# Nanobody designs against a bacterial isoprenyl transferase

Target, bacterial isoprenyl transferase: MSKPILKHLGIIMDGNRRWAKKRGLPTLYGHKKGYDKVLKVGDWCLDRGIEVLTVWAFSTENWNRSKKEVGYLMNLLKKGLRNEIKSFHKKNVKVQILGRLSQLPQDLQKACQEVMELTKNNTRAILNIAINYGGQAEIIDAVNNIIKDKVKKVTPTVFQKYLYDPKMPLPDLIIRTSNEYRTSGFLLWEAPYSELYFCNNPWPAFSEKDLDTALADYQKRQRRFGGN

Starting nanobody (VHH): QVQLAESGGGLVQAGGSLRLSCAASGRTESLTIMGWFRQAPGKERDFVAGINLRNGYTYYADSVKGRFTITRDNYKNTLYLQMDSLKPEDTAVYYCKGLRKVPFTMITTDVWGQGTLVTVSS

The two are predicted to dock like this:
């Protein structure tokens, strides 16, 4: 069949709060709808043969939100990992969690461990979920582990071994929703040369058509090199 | 800054083979796509083949599919074009092109080599 348009898609899922406020709904409901969207987008990526999807679910800076909102998000992540993300296991999808996982609530740490263990041998595709992730934090954690291992000389190849996923294919395209024209440190080491697409719709409203529009735009940039 | 240098051009008889090389130097990590173009006398520069350096996907002009193969050697930062079953209409100056990307932006620039002449005699 036709080859996939790209190998690794990254998504910065923005606009949950804005989506809810525009509709007169509680902010927390926007987060609920946004987390439900991940499953649909995962399926759309599988349908298109995309090998790796990486989503940013909770940043290191999101701890600055209220304790109520943080608590709600932690519970959504736990429920998502236990009830909904496991459906990808049946589709032979490997689930990886990237970030400072030891800082999460114990029940969420356990849910992360369970999903990763359940899916570790799956080979069709990879879903990366970045939880308590920051690009600067990833780099600092790598440096601290290099120091702990007493490495004498650091090259890019050596440094890559200390990232959260050393084997991650570099992202081809990063989508950010909700009209924010920046990456905010998402996959800071991995993605400096990725194509960027900025979608107008907030994440809860992100549609299959929005995905196809972003993929078509990516493909057009590749064709301008001269391929078609 | 990225520099591209082609080599391997020359004279070959129809039906023969030739391998072009394009050595990349400088800040090569900024290259996202590389490929080959050709320009016959009096004609515009036409796409021949390309490779996406991030995912390895290759692309070919219809006129060369099945006859030309694009590959690269990451250790040498070198792009190759293996040209088989050559025809007189393949005669052209062959140019290596790279697409250089400014990090964390949508800004790209083209980088071109100087070209290498391929002549296919009947």
């Amino acid at each position: 069949m036709s080859k996939p348009i790209l190998k690794h898609l990254g998504i910065i899922m923005d606009g949950n709060r804005r989506w809810a406020k525009k509709r007169g709904l509680p902010t927390l409901y926007g987060h609920k709808k946004g987390y439900d969207k991940v499953l649909k987008v995962g399926d759309w990526c599988l349908d298109r043969g995309i090998e790796v999807l990486t989503v940013w679910a909770f940043s290191t800076e999101n701890w600055n939100r209220s304790k109520k909102e943080v608590g709600y998000l932690m519970n959504l992540l736990k429920k998502g990992l236990r009830n909904e993300i496991k459906s990808f296991h049946k589709k032979n999808v490997k689930v990886q969690i990237l970030g400072r996982l030891s800082q999460l609530p114990q029940d969420l740490q356990k849910a992360c461990q369970e999903v990763m263990e359940l899916t570790k041998n799956n080979t069709r595709a990879i879903l990366n979920i970045a939880i308590n992730y920051g690009g600067q934090a990833e780099i600092i954690d790598a440096v601290n582990n290099i120091i702990k291992d007493k490495v004498k000389k650091v090259t890019p190849t050596v440094f890559q071994k200390y990232l959260y996923d050393p084997k991650m294919p570099l992202p081809d395209l990063i989508i950010r929703t909700s009209n924010e024209y920046r990456t905010s440190g998402f996959l800071l080491w991995e993605a400096p040369y990725s194509e960027l697409y900025f979608c107008n719709n907030p994440w809860p409203a992100f549609s299959e058509k929005d995905l196809d529009t972003a993929l078509a735009d990516y493909q057009k940039r590749q064709r301008r090199f001269g391929g078609n | 800054q990225v520099q591209l240098a082609e080599s391997g051009g020359g004279l070959v008889q129809a039906g023969g083979s030739l391998r072009l090389s394009c050595a990349a130097s400088g800040r090569t990590e900024s290259l996202t796509i590389m490929g080959w173009f050709r320009q016959a006398p009096g004609k515009e520069r036409d796409f021949v083949a390309g490779i996406n350096l991030r995912n390895g996907y290759t692309y070919y002009a219809d006129s060369v599919k099945g006859r030309f193969t694009i590959t690269r050697d990451n250790y040498k930062n070198t792009l190759y074009l293996q040209m088989d079953s050559l025809k007189p209409e393949d005669t052209a100056v062959y140019y290596c092109k790279g697409l250089r990307k400014v990090p964390f932006t949508m800004i790209t620039t083209d980088v071109w080599g100087q070209g290498t002449l391929v002549t296919v005699s009947s």

The site included the target's N-terminal loop (K3 to K7), loop residues L170 and D172, a stretch from L188 to L196, and a helical region near the C-terminus (Y218 to G226). Numbering is sequential along each chain and follows no antibody scheme.

All structures and effects on binding were computed, not measured, and may be mistaken. Each design was made from the best one so far, called the baseline, and compared with it. Mutations always refer to the nanobody.

1. I33L changed a CDR1 isoleucine that rested against target Q222 and F225. The variant was compared with the baseline, and its predicted binding was judged equivalent. Leucine met the same residues, which suggested that either branched hydrophobic shape fitted here. The mutation was not kept.

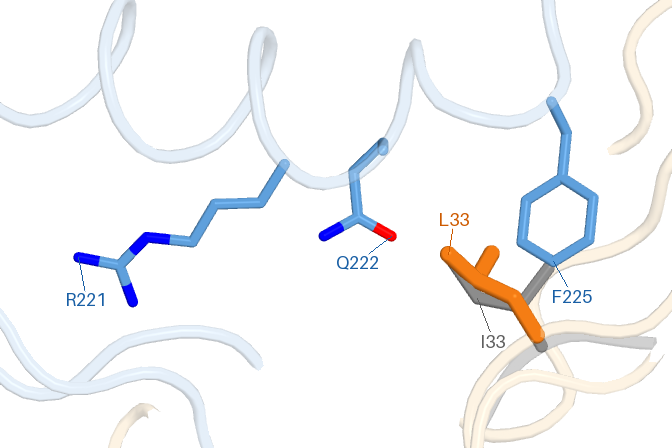
I33L is shown with target R221, Q222 and F225, with the old side chain in gray, the new one in orange and target residues in blue. Here and below, any dashes link polar atoms that lie close in one sampled model; some don't hold up in repeat predictions, and the text doesn't count them.

2. M34V replaced a CDR1 methionine that only grazed target F225. Put simply, M34V was predicted to leave the nanobody sticking to the target just as before. Valine was equally marginal to the interface, which probably explained the tolerance. A hydrogen bond from nanobody N52 to target Y218 disappeared at no evident cost. The baseline stayed as it was.

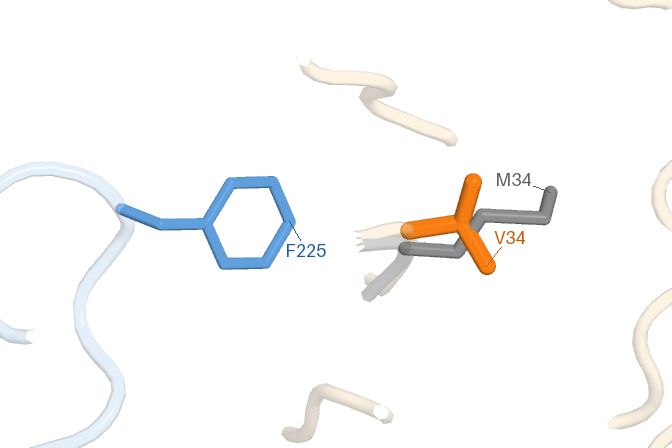
M34V is shown beside target F225.

3. F104I altered a CDR3 phenylalanine that lay against target L188 and P192 and shared a backbone-to-backbone hydrogen bond with P192. For this variant, the predicted affinity declined. The isoleucine could not be placed reliably, so its contacts were unknown. The broad aromatic ring may have been needed to cover this hydrophobic patch and steady the loop. F104 was retained.

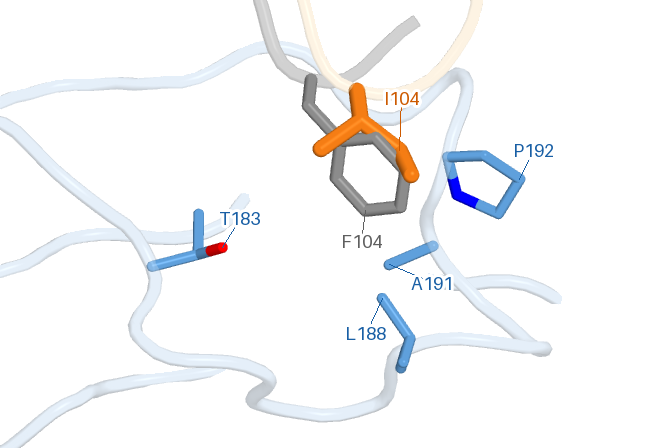
F104I is shown with target T183, L188, A191 and P192.

4. M106L exchanged a CDR3 methionine that contacted target F198. The prediction was that M106L might leave the nanobody about as potent a binder as the baseline. Leucine leaned on target L196 instead, apparently trading one hydrophobic contact for another of similar worth. It was not carried forward.

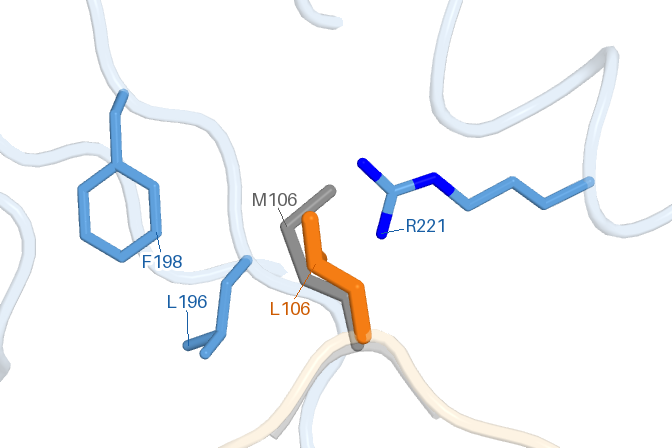
M106L is shown with target L196, F198 and R221.

5. M106N replaced the same methionine, next to target F198, with a small polar residue. Set against the baseline, the variant's predicted binding was judged better. Asparagine sat against target L196 and hydrogen-bonded to its backbone and to target R221. Because leucine had reached L196 without benefit, the hydrogen bonds were the likely source of the gain. They seemed to outweigh the loss of packing between nanobody K101 and target E195, and between nanobody P103 and target P192. This design became the baseline.

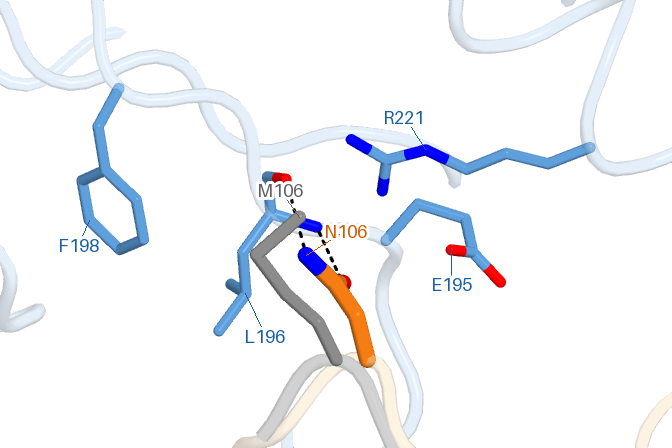
M106N is shown with target E195, L196, F198 and R221.

6. E29L/L99R changed a CDR1 glutamate that brushed target Y193 and a CDR3 leucine that lay against target F225. In short, the pair was predicted to make the nanobody stick more tightly. L29 remained at the fringe of Y193, while R99 kept the F225 contact and added a hydrogen bond to the backbone of target R221. Arginine can lay its long side chain along a ring and still offer a polar tip, although this design alone could not separate the two mutations. Both entered the baseline.

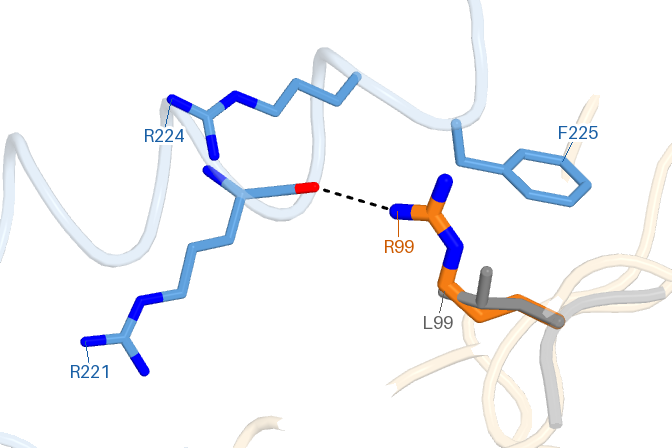
L99R is shown with target R221, R224 and F225.

7. T32A/K97R altered a CDR1 threonine in faint contact with target Y193 and a CDR3 lysine that rested on target F225 and hydrogen-bonded to its backbone. For this variant, the computed affinity declined. A32 had no stable contact, and R97 bonded to the backbone of target R224 instead, as did nanobody R99. Nanobody F47 moved from target G226 to R223 and nanobody Y59 reached target Q222, while nanobody S30 and I33 lost target Y193 and F225, respectively. The new contacts may have reflected a poorer fit around the target's C-terminus, but neither mutation could be blamed alone. Both were dropped.

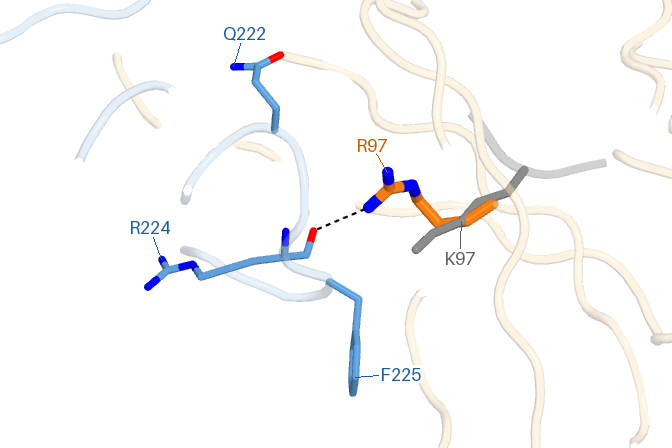
K97R is shown with target Q222, R224 and F225.

8. K101R replaced a CDR3 lysine that touched target Y193 and E195 and formed a salt bridge with the latter. As modelled, K101R appeared to render the nanobody less potent at binding than the baseline. Arginine kept those interactions and added a hydrogen bond to the Y193 backbone, so the contacts did not explain the decline. Lysine stayed.

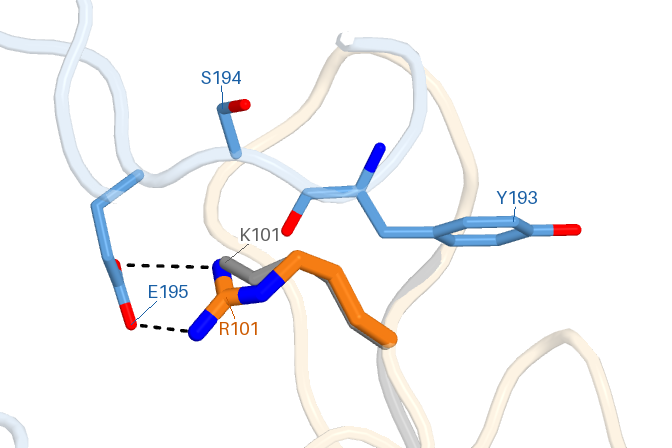
K101R is shown with target Y193, S194 and E195.

9. N106I exchanged the asparagine that sat against target L196 and hydrogen-bonded to its backbone and to target R221. The variant was weighed against the baseline, and its predicted binding came out worse. Isoleucine still touched L196, and nanobody P103 regained target P192, but the hydrogen bonds were gone. This supported the inference that the position needed a polar group as well as a close fit. N106 was retained.

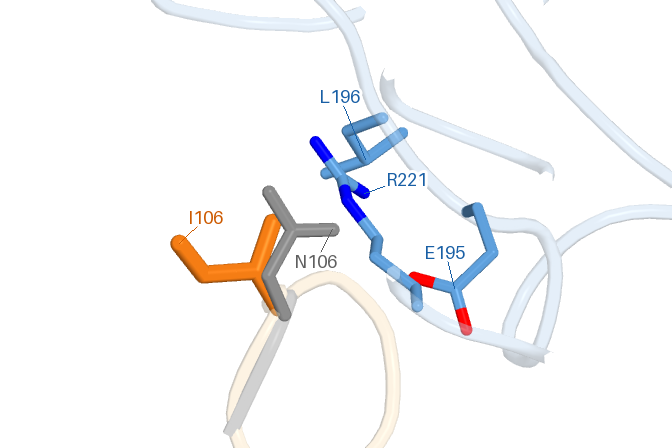
N106I is shown with target E195, L196 and R221.

10. R54K changed a CDR2 arginine that lay against target L170 and Y193. Put simply, R54K was expected to make the nanobody hold the target more tightly. Lysine kept the same partners. Elsewhere, nanobody T32 settled against target Y193, while nanobody I33 lost target Q222 and nanobody N52 lost its hydrogen bond to target Y218. The slimmer side chain may have let CDR1 approach Y193, though the contacts gave no clear explanation. This design became the baseline.

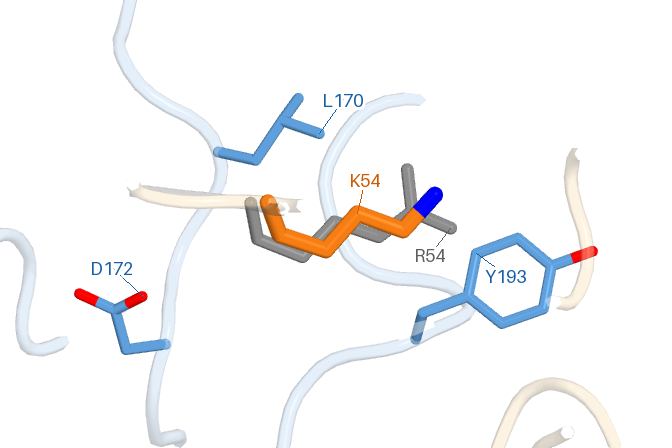
R54K is shown with target L170, D172 and Y193.

11. L29F/Y57Q altered the CDR1 leucine at the edge of target Y193 and a CDR2 tyrosine that covered target K3, P4, L6 and K7. For this variant, the predicted affinity fell. F29 stayed peripheral, and Q57 only skimmed target K3, P4 and I5. Nearby, nanobody N55 lost its backbone hydrogen bond with target K7 and its close fit against K7 and D172. Removing the ring from the target's N-terminal loop was a plausible cause, but Y57Q was never tested alone. Neither mutation was kept.

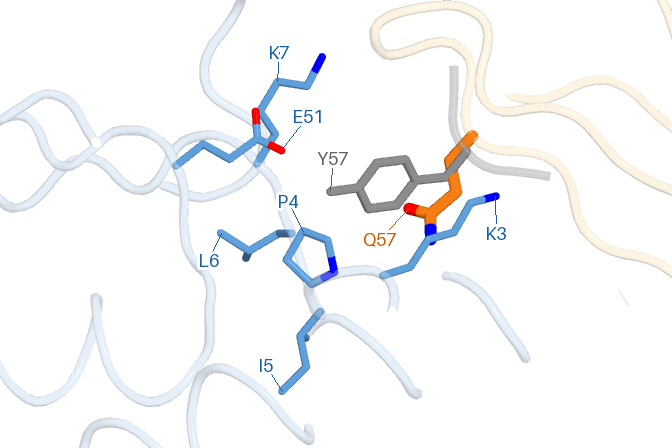
Y57Q is shown with target K3, P4, I5, L6, K7 and E51.

12. N55S replaced a CDR2 asparagine that nestled against target K7 and D172, with a backbone hydrogen bond to K7 and a hydrogen bond to D172. The prediction was that N55S might render the nanobody far less potent at binding than the baseline. Serine hardly reached D172, and nanobody Y57 lost its contact with K7. Although polar, serine was probably too short to bridge these target loops. Together with design 11, this suggested that N55 and Y57 supported each other. N55 stayed.

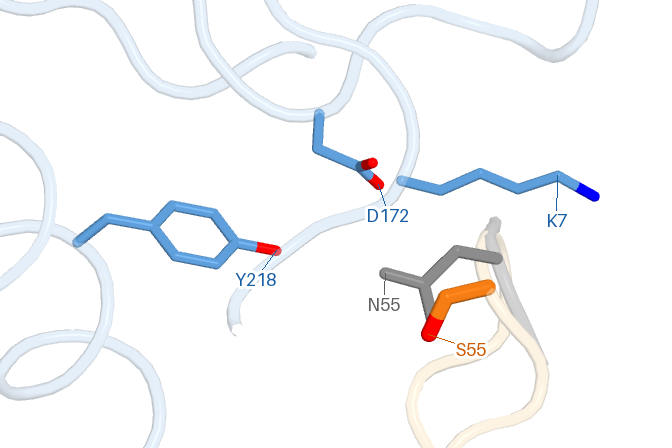
N55S is shown with target K7, D172 and Y218.

13. L29P/V102I changed a CDR1 leucine and a CDR3 valine that made only glancing contact with target Y193 and P192, respectively. Compared with the baseline, the variant's modelled binding was judged equivalent. P29 still just brushed Y193, and I102 had no lasting contact with the target. Both positions probably lay too far toward the rim for these changes to matter. The baseline was unchanged.

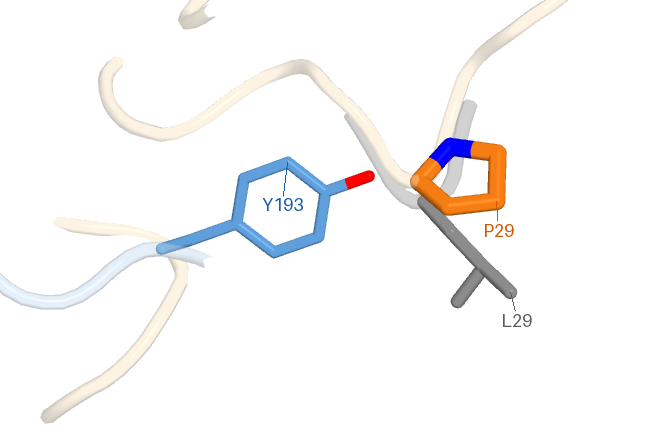
L29P is shown beside target Y193.

14. R99L restored the starting leucine in place of the CDR3 arginine, which in this baseline rested on target F225. In plain terms, R99L was predicted to make the nanobody stick less tightly. Leucine also contacted F225, and the arginine's earlier hydrogen bond to target R221 was already absent from the baseline, so the contacts did not account for the difference. The reversal nevertheless isolated position 99 and suggested that arginine had contributed to the gain in design 6. R99 was retained.

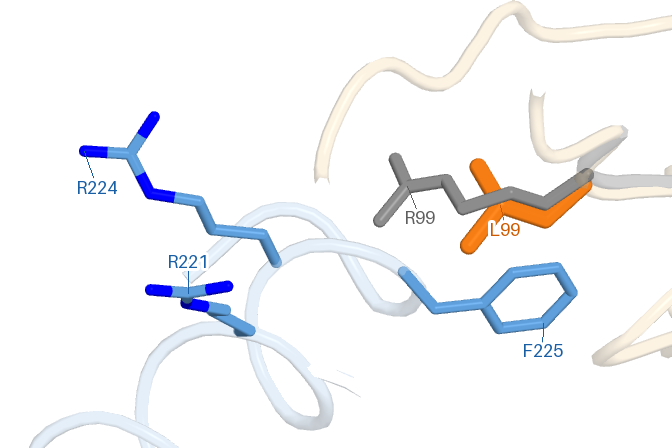
R99L is shown with target R221, R224 and F225.

15. L29Y/T32P altered two CDR1 residues beside target Y193, which the leucine grazed and the threonine pressed against. For this variant, the expected affinity declined. Y29 now lay against Y193, but P32 made no consistent contact with the target. Proline restricts the backbone and may have disturbed the loop by more than the new aromatic contact repaid, although the two effects were not separated. Both mutations were dropped.

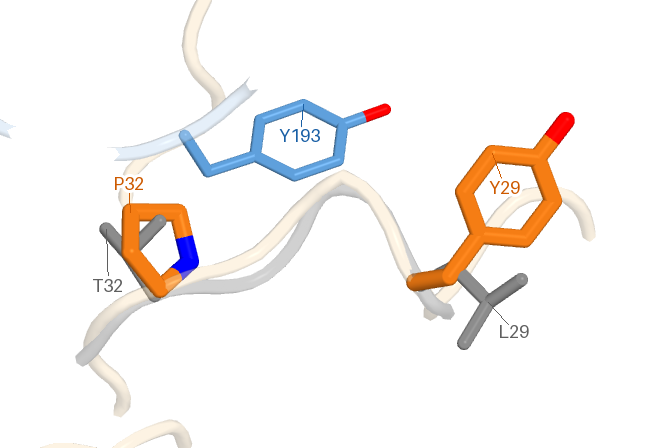
L29Y/T32P is shown beside target Y193.

16. N106H put a histidine in place of the asparagine that touched target L196 and hydrogen-bonded to its backbone and to target R221. As computed, N106H appeared to render the nanobody far less potent at binding than the baseline. Histidine kept the L196 contact and the R221 bond but lost the bond to the L196 backbone. Nanobody K101 gained a hydrogen bond to the backbone of target S194 and nanobody P103 regained target P192, without making up the loss. Of the residues tried here, only asparagine bonded to the backbone of this target strand, which likely explained its advantage. The bulkier, rigid ring may have carried a further cost. N106 stayed.

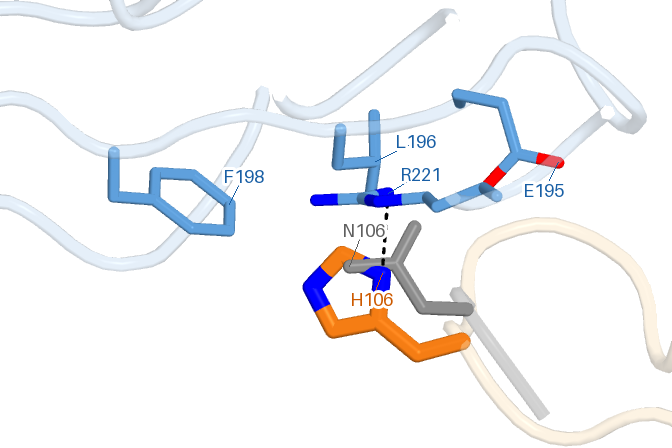
N106H is shown with target E195, L196, F198 and R221.

The best design overall was design 10, which carried E29L/R54K/L99R/M106N. It was predicted to bind far better than the starting nanobody, and its interface was modelled with confidence.

Final nanobody: QVQLAESGGGLVQAGGSLRLSCAASGRTLSLTIMGWFRQAPGKERDFVAGINLKNGYTYYADSVKGRFTITRDNYKNTLYLQMDSLKPEDTAVYYCKGRRKVPFTNITTDVWGQGTLVTVSS

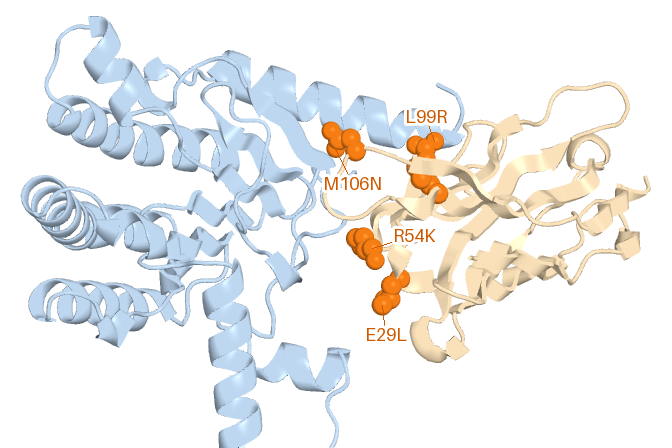
The whole final complex is shown with the target in pale blue, the nanobody in pale orange and the side chains that differ from the start as orange spheres.

Along the target's L188 to L196 stretch, the predictions favored a precise fit from CDR3. Nanobody position 106 did best with asparagine, a small amide able to bond to both the target L196 backbone and R221. Position 104 favored an aromatic ring against target L188 and P192, and position 101 favored lysine for the salt bridge with target E195. Nanobody S30, T32, K54, K101 and P103 surrounded target Y193, with lysine preferred over arginine at 54.

Around target F225, the favored designs combined hydrophobic nanobody I33 and framework F37 and F47 with the long, basic K97 and R99, though the framework residues were never varied. In CDR2, the predictions favored asparagine at 55 to span target K7 and D172 and, less certainly, tyrosine at 57 over the target's N-terminal loop. Nanobody positions 33, 34 and 102 tolerated conservative changes, and 29 accepted proline, with no separate evidence that E29L helped.

The predictions argued most strongly against N55S and N106H, and also against F104I, K101R, R99L and a hydrophobic residue at 106. T32A/K97R, L29F/Y57Q and L29Y/T32P were disfavored as pairs. Keeping the charge or adding contacts did not ensure better predicted binding, and side-chain length and shape appeared to matter as much as chemical class.